Mutating a nanobody against Gar1

The binder covers a patch of strands and loops on Gar1, an H/ACA RNA-protein complex protein from Thermoprotei. This surface mixes aromatic and aliphatic side chains with basic residues and accessible backbone.

Target sequence, possibly a single domain: MRRLGKVIRAKGRKIIVKATFAPRINQIVYGYDLNPIGRIADVFGPVNSPYVSVLLNVNVNGTKYLGRYLFIKPGFRHRR

Starting nanobody: EVQLVESGGGLVQPGGSLRLSCAASGYTVSNSPSGWYRQAPGKGREFVAAIHDDGEENYADSVKGRFTISRDNSKNTVYLQMNSLRAEDTAVYYCAALPDYGDSPRYWGQGTQVTVSS

This is the structural model for those sequences.
């Protein structure tokens, strides 16, 4: 999978990731445990290192992922 | 059709080691994420370790430093080396694969029993 970035904040049903690129809205986000944990909700901040909010699936504890990397499905250009 | 066959489980003393194998068919282990999960009696299935298609490894905190996930692409096989085993590691261990990164159901093996007892 493609590494999105580290979780820097967990608040309610949203977590904030400091990313190295801007993902697409609604992409499925996976935890370090390969479980789908939510979807990209918003992308904001610096172009080269954006903040990414993830809307968590119901019953997902966002604090479990603090300080851990999250992942998304790799794009076709980077799958090799 | 994706098939996963676990082997290498057994009875071992505390502090001992085991190596689990997951022989895969119907997909290439280097092209998609694979993982190990375990289920102890009366508990839910919990994450143990994952290896990504790019080779990145992730571990549950409870096994970090003791367990190592790896793969042999020539044998299309994923391994779990378990060292310094404890009674709490007693469980059925399952191999899992995500050949479509969650676009299709996750595939599971039948499981292999690991029992850590003196």
């Amino acid at each position: 999978m493609r590494r999105l970035g580290k979780v820097i904040r967990a608040k309610g049903r949203k977590i904030i990731v400091k990313a190295t690129f801007a993902p697409r809205i609604n992409q499925i986000v996976y935890g370090y445990d390969l479980n789908p944990i939510g979807r990209i909700a918003d992308v904001f901040g610096p172009v080269n290192s954006p903040y990414v909010s993830v809307l968590l699936n119901v019953n997902v504890n966002g604090t479990k992922y603090l300080g851990r990397y999250l992942f998304i499905k790799p794009g076709f250009r980077h799958r090799r | 059709e994706v098939q996963l066959v676990e082997s290498g489980g057994g009875l071992v003393q505390p502090g001992g080691s085991l190596r689990l194998s997951c022989a895969a068919s119907g997909y290439t282990v280097s092209n998609s994420p694979s993982g190990w999960y375990r289920q102890a009696p009366g508990k839910g299935r919990e994450f143990v370790a994952a290896i990504h298609d790019d080779g990145e490894e992730n571990y549950a905190d409870s096994v970090k430093g003791r367990f190592t996930i790896s793969r042999d692409n020539s044998k299309n096989t994923v391994y779990l080396q378990m060292n310094s085993l404890r009674a709490e590691d007693t469980a059925v261990y399952y191999c899992a694969a995500l050949p479509d990164y969650g676009d299709s159901p996750r595939y599971w093996g039948q499981g292999t029993q690991v029992t850590v007892s003196s």

Numbering is sequential along each chain, with no antibody scheme. All structures and outcomes come from computed models, not measurements. Every mutation is in the binder, and each variant is built on and compared with the reference, the best design so far.

Q: Evaluate the effect of S34D+E56G+L98R on affinity for the target.

A: Predicted affinity decreases. In the reference, binder S34 grazes target L34, binder L98 rests against that same leucine, and binder E56 forms a salt bridge with target R3 while touching target F71. The variant cannot be placed reliably. Charges beside a leucine and a lost salt bridge could both hurt.

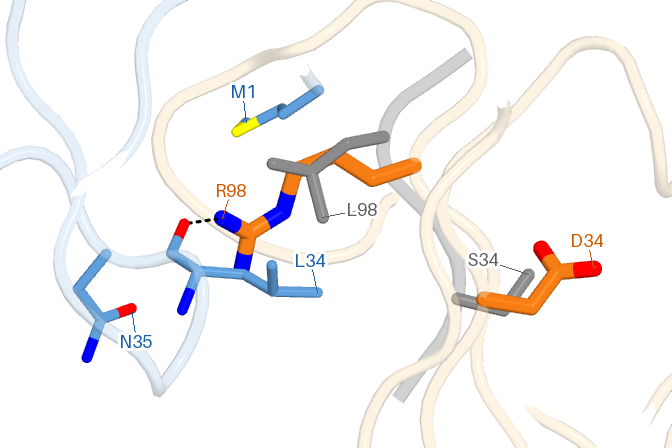
L98R and S34D near target M1, L34 and N35, with old side chains gray, new ones orange and target residues blue. The close-ups each come from a single predicted structure, whose polar contacts are dashed; the text goes by what most predictions agree on, which may be fewer bonds.

Q: What happens to binding in the L98A+Y101P variant?

A: It is predicted to fall sharply. Binder Y101 in CDR3 lies against target M1, K73 and P74, and its backbone hydrogen-bonds to target Y30. No dependable binding mode emerges. Alanine probably reaches target L34 poorly, while proline removes the aromatic ring and restricts the backbone.

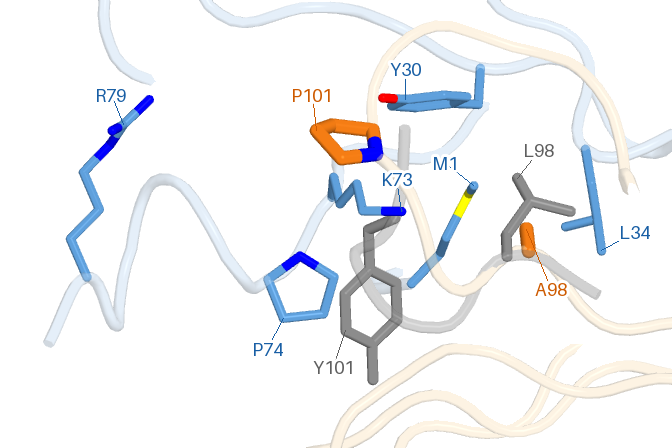
Y101P and L98A near target M1, Y30, L34, K73 and P74.

Q: Does E56R+Y101N improve complementarity with the target?

A: No, modelled binding worsens greatly, and the placement is uncertain. Arginine would put a positive charge near target R3, and asparagine offers less surface than tyrosine to target M1 and P74. Either could be responsible.

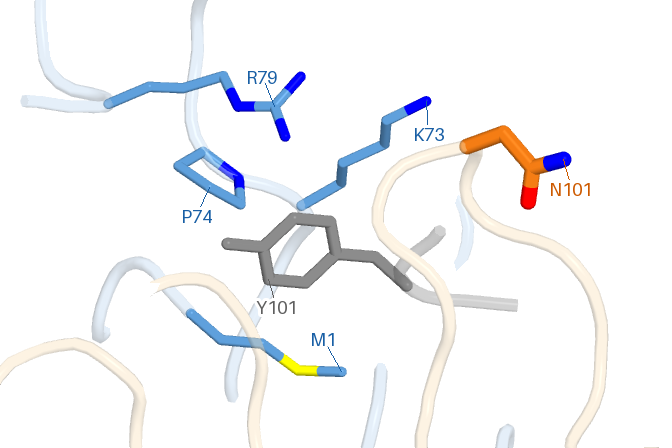
Y101N laid onto the reference pose, near target M1, K73 and P74.

Q: Evaluate the effect of A50W on affinity.

A: Predicted affinity decreases greatly. Binder A50 in CDR2 sits against target L34, and with tryptophan there the model finds no convincing complex. Since this is the only mutation, the likely lesson is that the spot has too little room for a large ring.

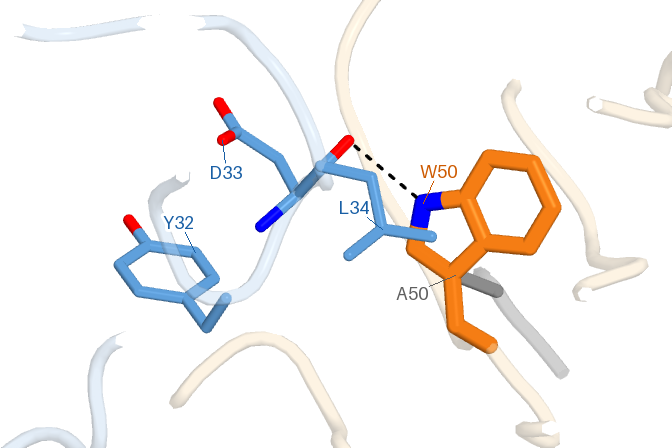
A50W near target Y32, D33 and L34.

Q: What happens to binding in the E56S variant?

A: It likely goes down. Serine is neutral and short, so it would probably keep neither the salt bridge to target R3 nor the contact with target F71. The variant's placement is unreliable, but this lone mutation shows that the starting design favors glutamate here.

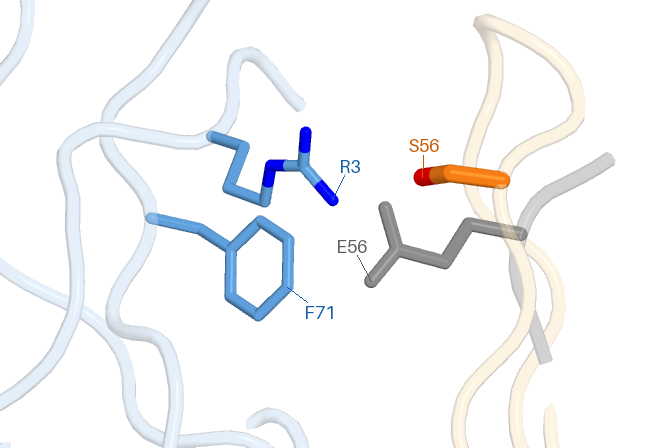
E56S near target R3 and F71.

Q: Does D53I+N58I+R106W improve complementarity?

A: No, predicted binding is far worse. Binder D53 hydrogen-bonds to the backbone of target M1, binder N58 touches target Y32, and binder R106 hydrogen-bonds to target N35 and the backbone of target L34. No trustworthy complex results. Trading these polar side chains for hydrophobic ones plausibly sacrifices the hydrogen bonds.

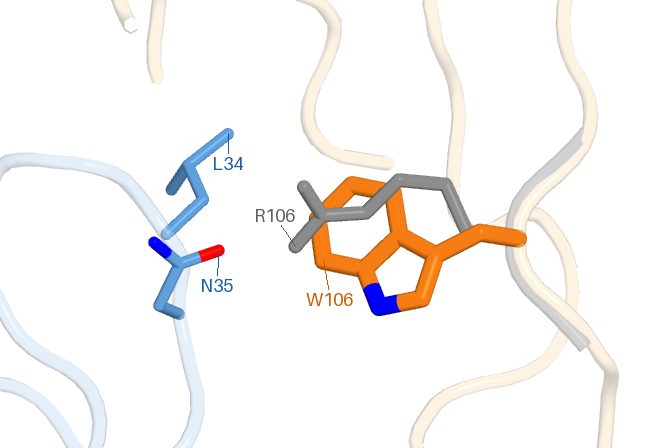
R106W laid onto the reference pose, near target L34 and N35.

Q: Evaluate the effect of Y101N+R106H on affinity.

A: Computed affinity decreases, and the binding mode is unresolved. Histidine can hydrogen-bond but may lack arginine's reach toward target L34 and N35. Asparagine again removes the ring beside target P74, so the two effects cannot be separated.

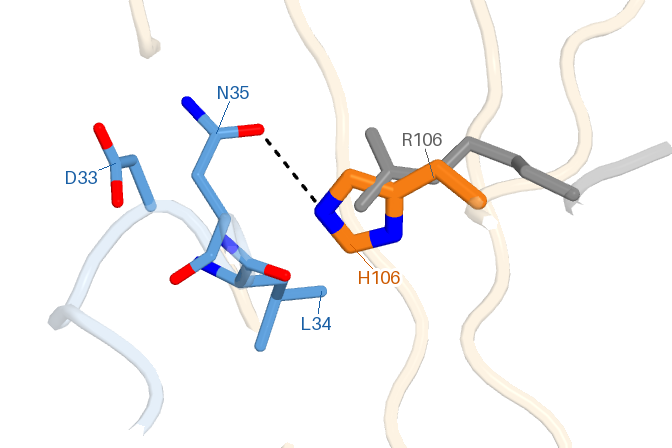
R106H near target D33, L34 and N35.

Q: What happens to binding in the A50Y+N58M+Y59F variant?

A: It likely goes down, with no well-defined complex. Binder Y59 bonds to target R68 through its backbone, which phenylalanine could also do, and methionine could still lie against target Y32. Given A50W, crowding at binder position 50 is the leading suspect.

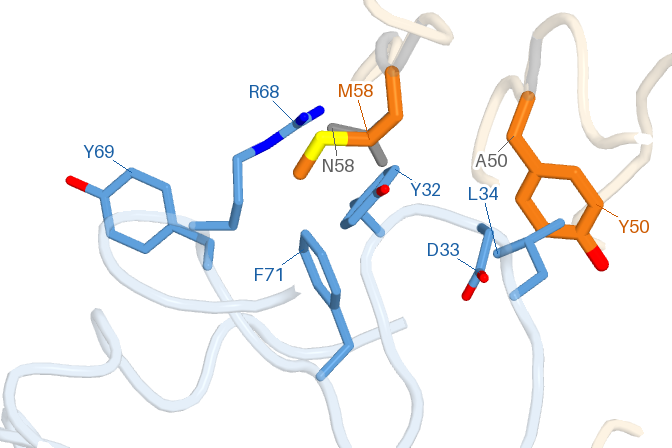
N58M and A50Y laid onto the reference pose, near target Y32, D33, L34 and F71.

Q: Does S104D improve complementarity?

A: Yes, predicted binding improves. Binder S104 in CDR3 has no consistent target contact, whereas the aspartate lightly brushes target Y30 and K73, and the binder shifts. Binder H52 leaves target L34 to lie against target Y32 and hydrogen-bond to its backbone, and binder D54 gains a salt bridge with target R3. Binder E56 loses target F71, and binder Y59 loses its bond to target R68.

An acid may suit the neighborhood of a lysine, but its direct contacts are slight, so the benefit may come through the repositioning. This variant becomes the reference.

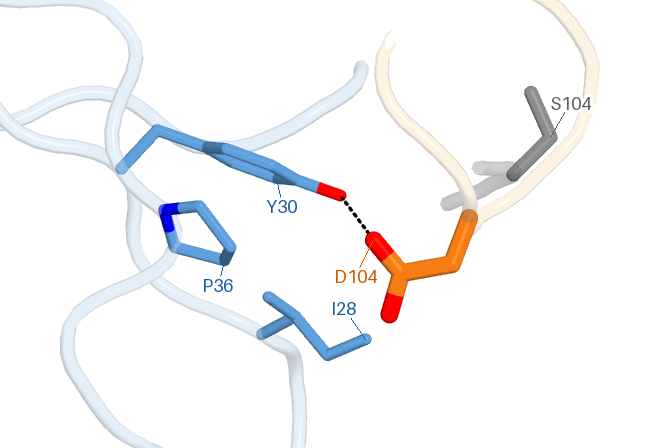
S104D near target I28, Y30 and P36, with the old binder laid onto the new pose.

Q: Evaluate the effect of H52Y+N58Y+D100A on affinity.

A: Predicted affinity decreases greatly. In the reference, binder H52 fits against target Y32 and F71, and binder N58 also touches target Y32. Binder D100 hydrogen-bonds to the backbone of target M1 and contacts target P74. The variant has no reliable placement. A larger ring at position 52 might disrupt histidine's fit and backbone bond, but no mutation is isolated.

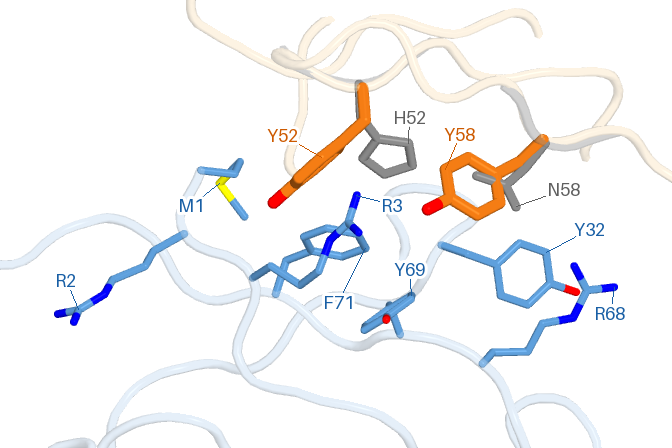
H52Y and N58Y laid onto the reference pose, near target R3, Y32, R68 and F71.

Q: What happens to binding in the P33I+L98Y variant?

A: It likely goes far down. Isoleucine in CDR1 keeps the proline's contacts with target M1 and L34. Binder L98 lies against target Y30 and L34, whereas the tyrosine touches target M1, Y30 and K73 and hydrogen-bonds to the backbone of target L34.

The binder shifts, and its D61 gains a salt bridge with target R68. However, binder H52 loses its hold on target Y32, and the backbone of binder P99 loses its bond to target K73. The added bulk may win local contacts at the expense of more useful ones.

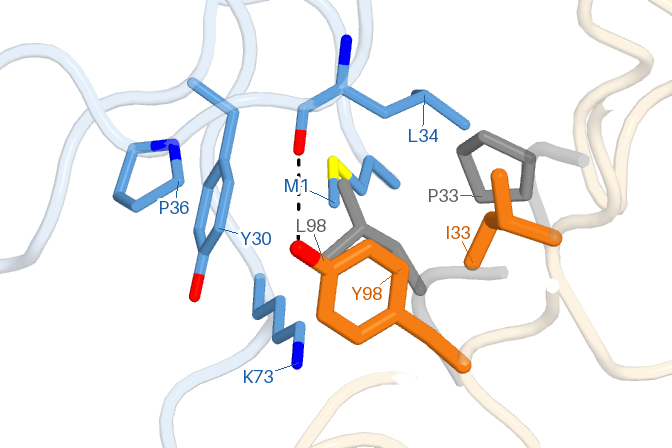
L98Y and P33I near target M1, Y30, L34 and K73.

Q: Does N58Y+D100P+G102S improve complementarity?

A: Yes, modelled binding improves. Tyrosine keeps asparagine's contact with target Y32 and offers it an aromatic surface. Proline gives up the bond to target M1 and only skims target K73 and P74. Binder G102 merely brushes target K73, but serine bonds to it through the backbone. Binder E56 loses its salt bridge with target R3, while an unfavorable approach of binder K64 to target R68 disappears.

The gain belongs to the set, which joins S104D in the reference. Evidently N58Y can be tolerated, which casts more suspicion on H52Y in the earlier variant.

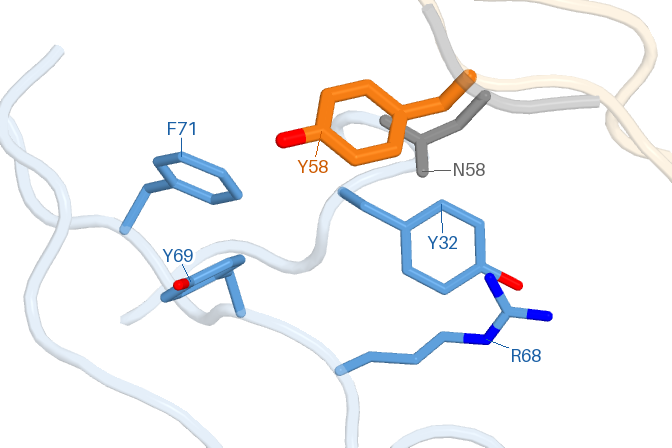
N58Y near target Y32, R68, Y69 and F71.

Q: Evaluate the effect of A50W+Y101R+R106Y on affinity.

A: Computed affinity decreases greatly. In the reference, binder A50 touches target L34, binder Y101 touches target F76, and binder R106 lies along target L34 and P36 and bonds to target N35. The variant docks differently: tryptophan meets target F44, tyrosine bonds to the backbone of target V43, and arginine finds no lasting partner. This is consistent with tryptophan not fitting the original site, though the other mutations may contribute.

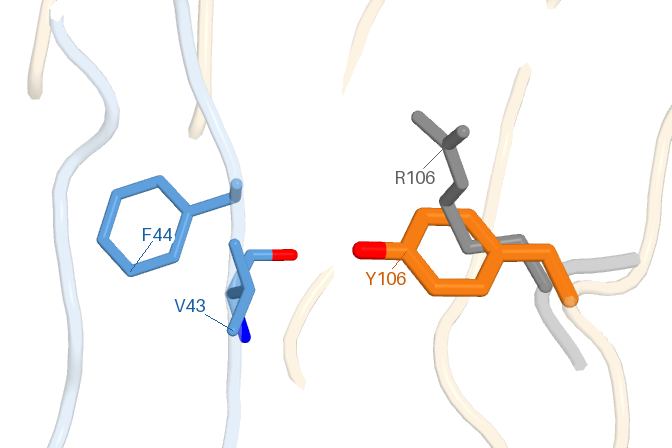
R106Y near target V43 and F44, with the old binder laid onto the new pose.

Q: What happens to binding in the S34N+L98W variant?

A: It is expected to drop steeply, and no credible complex forms in the model. Both mutations enlarge binder side chains next to target L34, so crowding is plausible. Every replacement of binder L98, larger or smaller, has accompanied a loss, though never as a lone mutation.

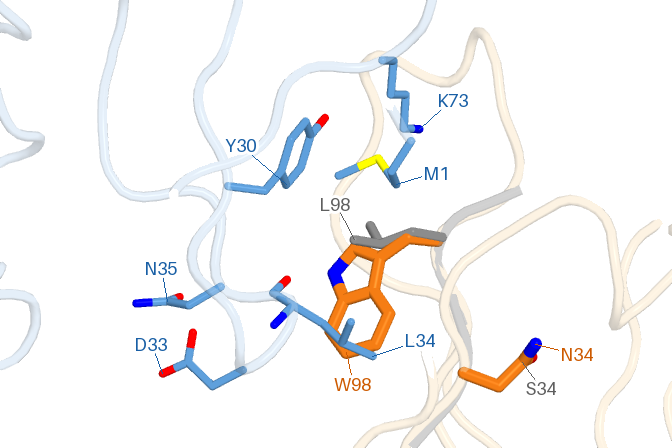
L98W and S34N laid onto the reference pose, near target Y30, D33, L34 and K73.

Q: Does Y58K+D103K+R106E improve complementarity?

A: No, predicted binding is far worse. Binder Y58 rests on target Y32, and binder D103 grazes target R79. The variant adopts another orientation, in which neither lysine holds a target contact. Glutamate bonds to target Y51, replacing arginine's contacts with target L34, N35 and P36. The new lysines may be repelled by nearby target arginines.

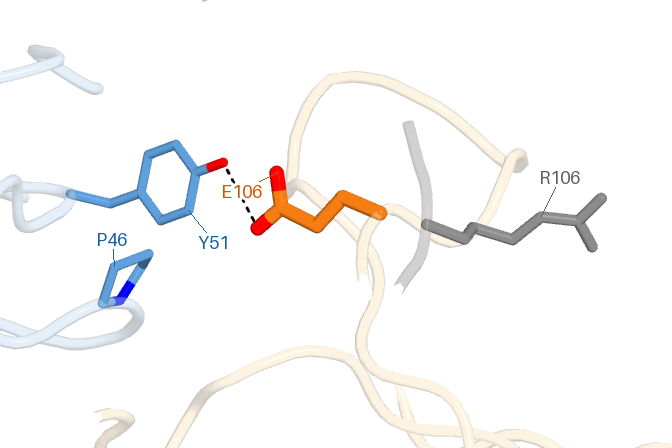
R106E near target P46 and Y51, with the old binder laid onto the new pose.

Q: Evaluate the effect of P100A+P105K on affinity.

A: Predicted affinity increases. Alanine settles against target P74, which proline only skims. Binder P105 has no stable target contact, but the lysine's backbone hydrogen-bonds to target K73. The backbone of binder D103 also bonds to that target lysine, while binder S102 lets go of it. Binder D104 now lies against target I28, and binder K64 again approaches target R68.

Removing the prolines may let CDR3 fit more closely. The new lysine acts through its backbone, so the result does not imply that this site wants positive charge. Both mutations enter the reference.

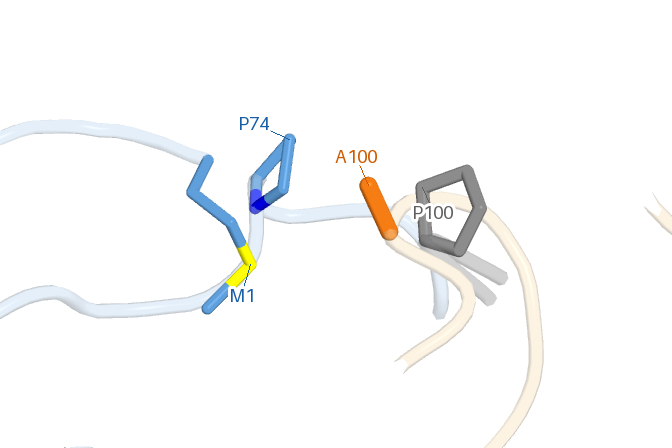
P100A near target M1 and P74.

Q: What happens to binding in the H52Q+Y58I variant?

A: It likely goes down. Glutamine keeps histidine's bond to the backbone of target Y32 and its contact with target F71, but loses the packing against target Y32 and L34. Isoleucine still touches target Y32, and binder E56 regains its salt bridge with target R3. The rings apparently supply a fit that these remaining interactions cannot replace.

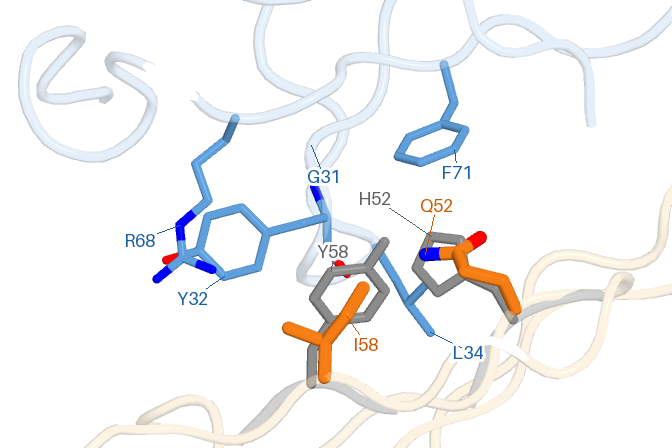
H52Q and Y58I near target Y32, L34 and F71.

The best design is therefore the P100A+P105K variant, which differs from the start by N58Y+D100A+G102S+S104D+P105K. Its interface is modelled with confidence, and its predicted binding is far better than the starting nanobody's.

Final sequence: EVQLVESGGGLVQPGGSLRLSCAASGYTVSNSPSGWYRQAPGKGREFVAAIHDDGEEYYADSVKGRFTISRDNSKNTVYLQMNSLRAEDTAVYYCAALPAYSDDKRYWGQGTQVTVSS

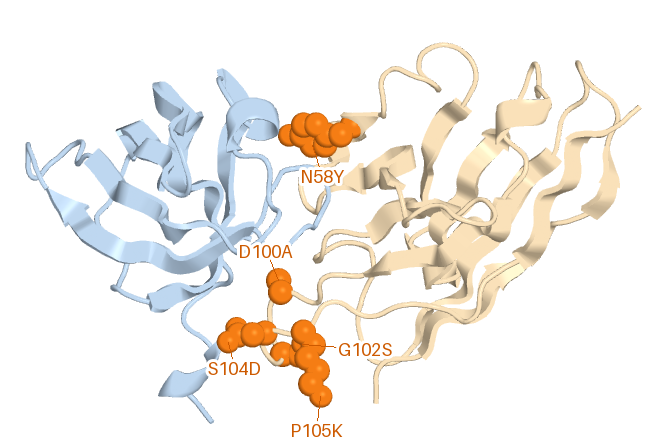
The final complex, with the target pale blue, the binder pale orange and side chains that differ from the start as orange spheres.

The predictions favor a binder that surrounds target L34 with modestly sized nonpolar side chains: P33, a small A50 and a medium L98, with the long R106 alongside. Target Y32 appears to suit rings, supplied by binder F47, H52 and Y58. Binder H52, Y37 and D53 add hydrogen bonds to the backbone of target Y32, D33 and M1, respectively. Target R3 favors an acidic partner, initially binder E56 and finally D54.

In CDR3, the models favor a backbone that can hydrogen-bond to target K73 at binder positions 99, 103 and 105, with binder A100 and Y101 against target P74. Aspartate at binder position 104, beside target I28 and Y30, is the only gain traced to a single mutation.

The predictions argue against bulk at binder position 50 and, in the starting pose, against serine at 56. More tentatively, because the mutations came in groups, they disfavor replacing binder H52, L98, Y101 or R106, or introducing basic side chains at 56, 58 and 103.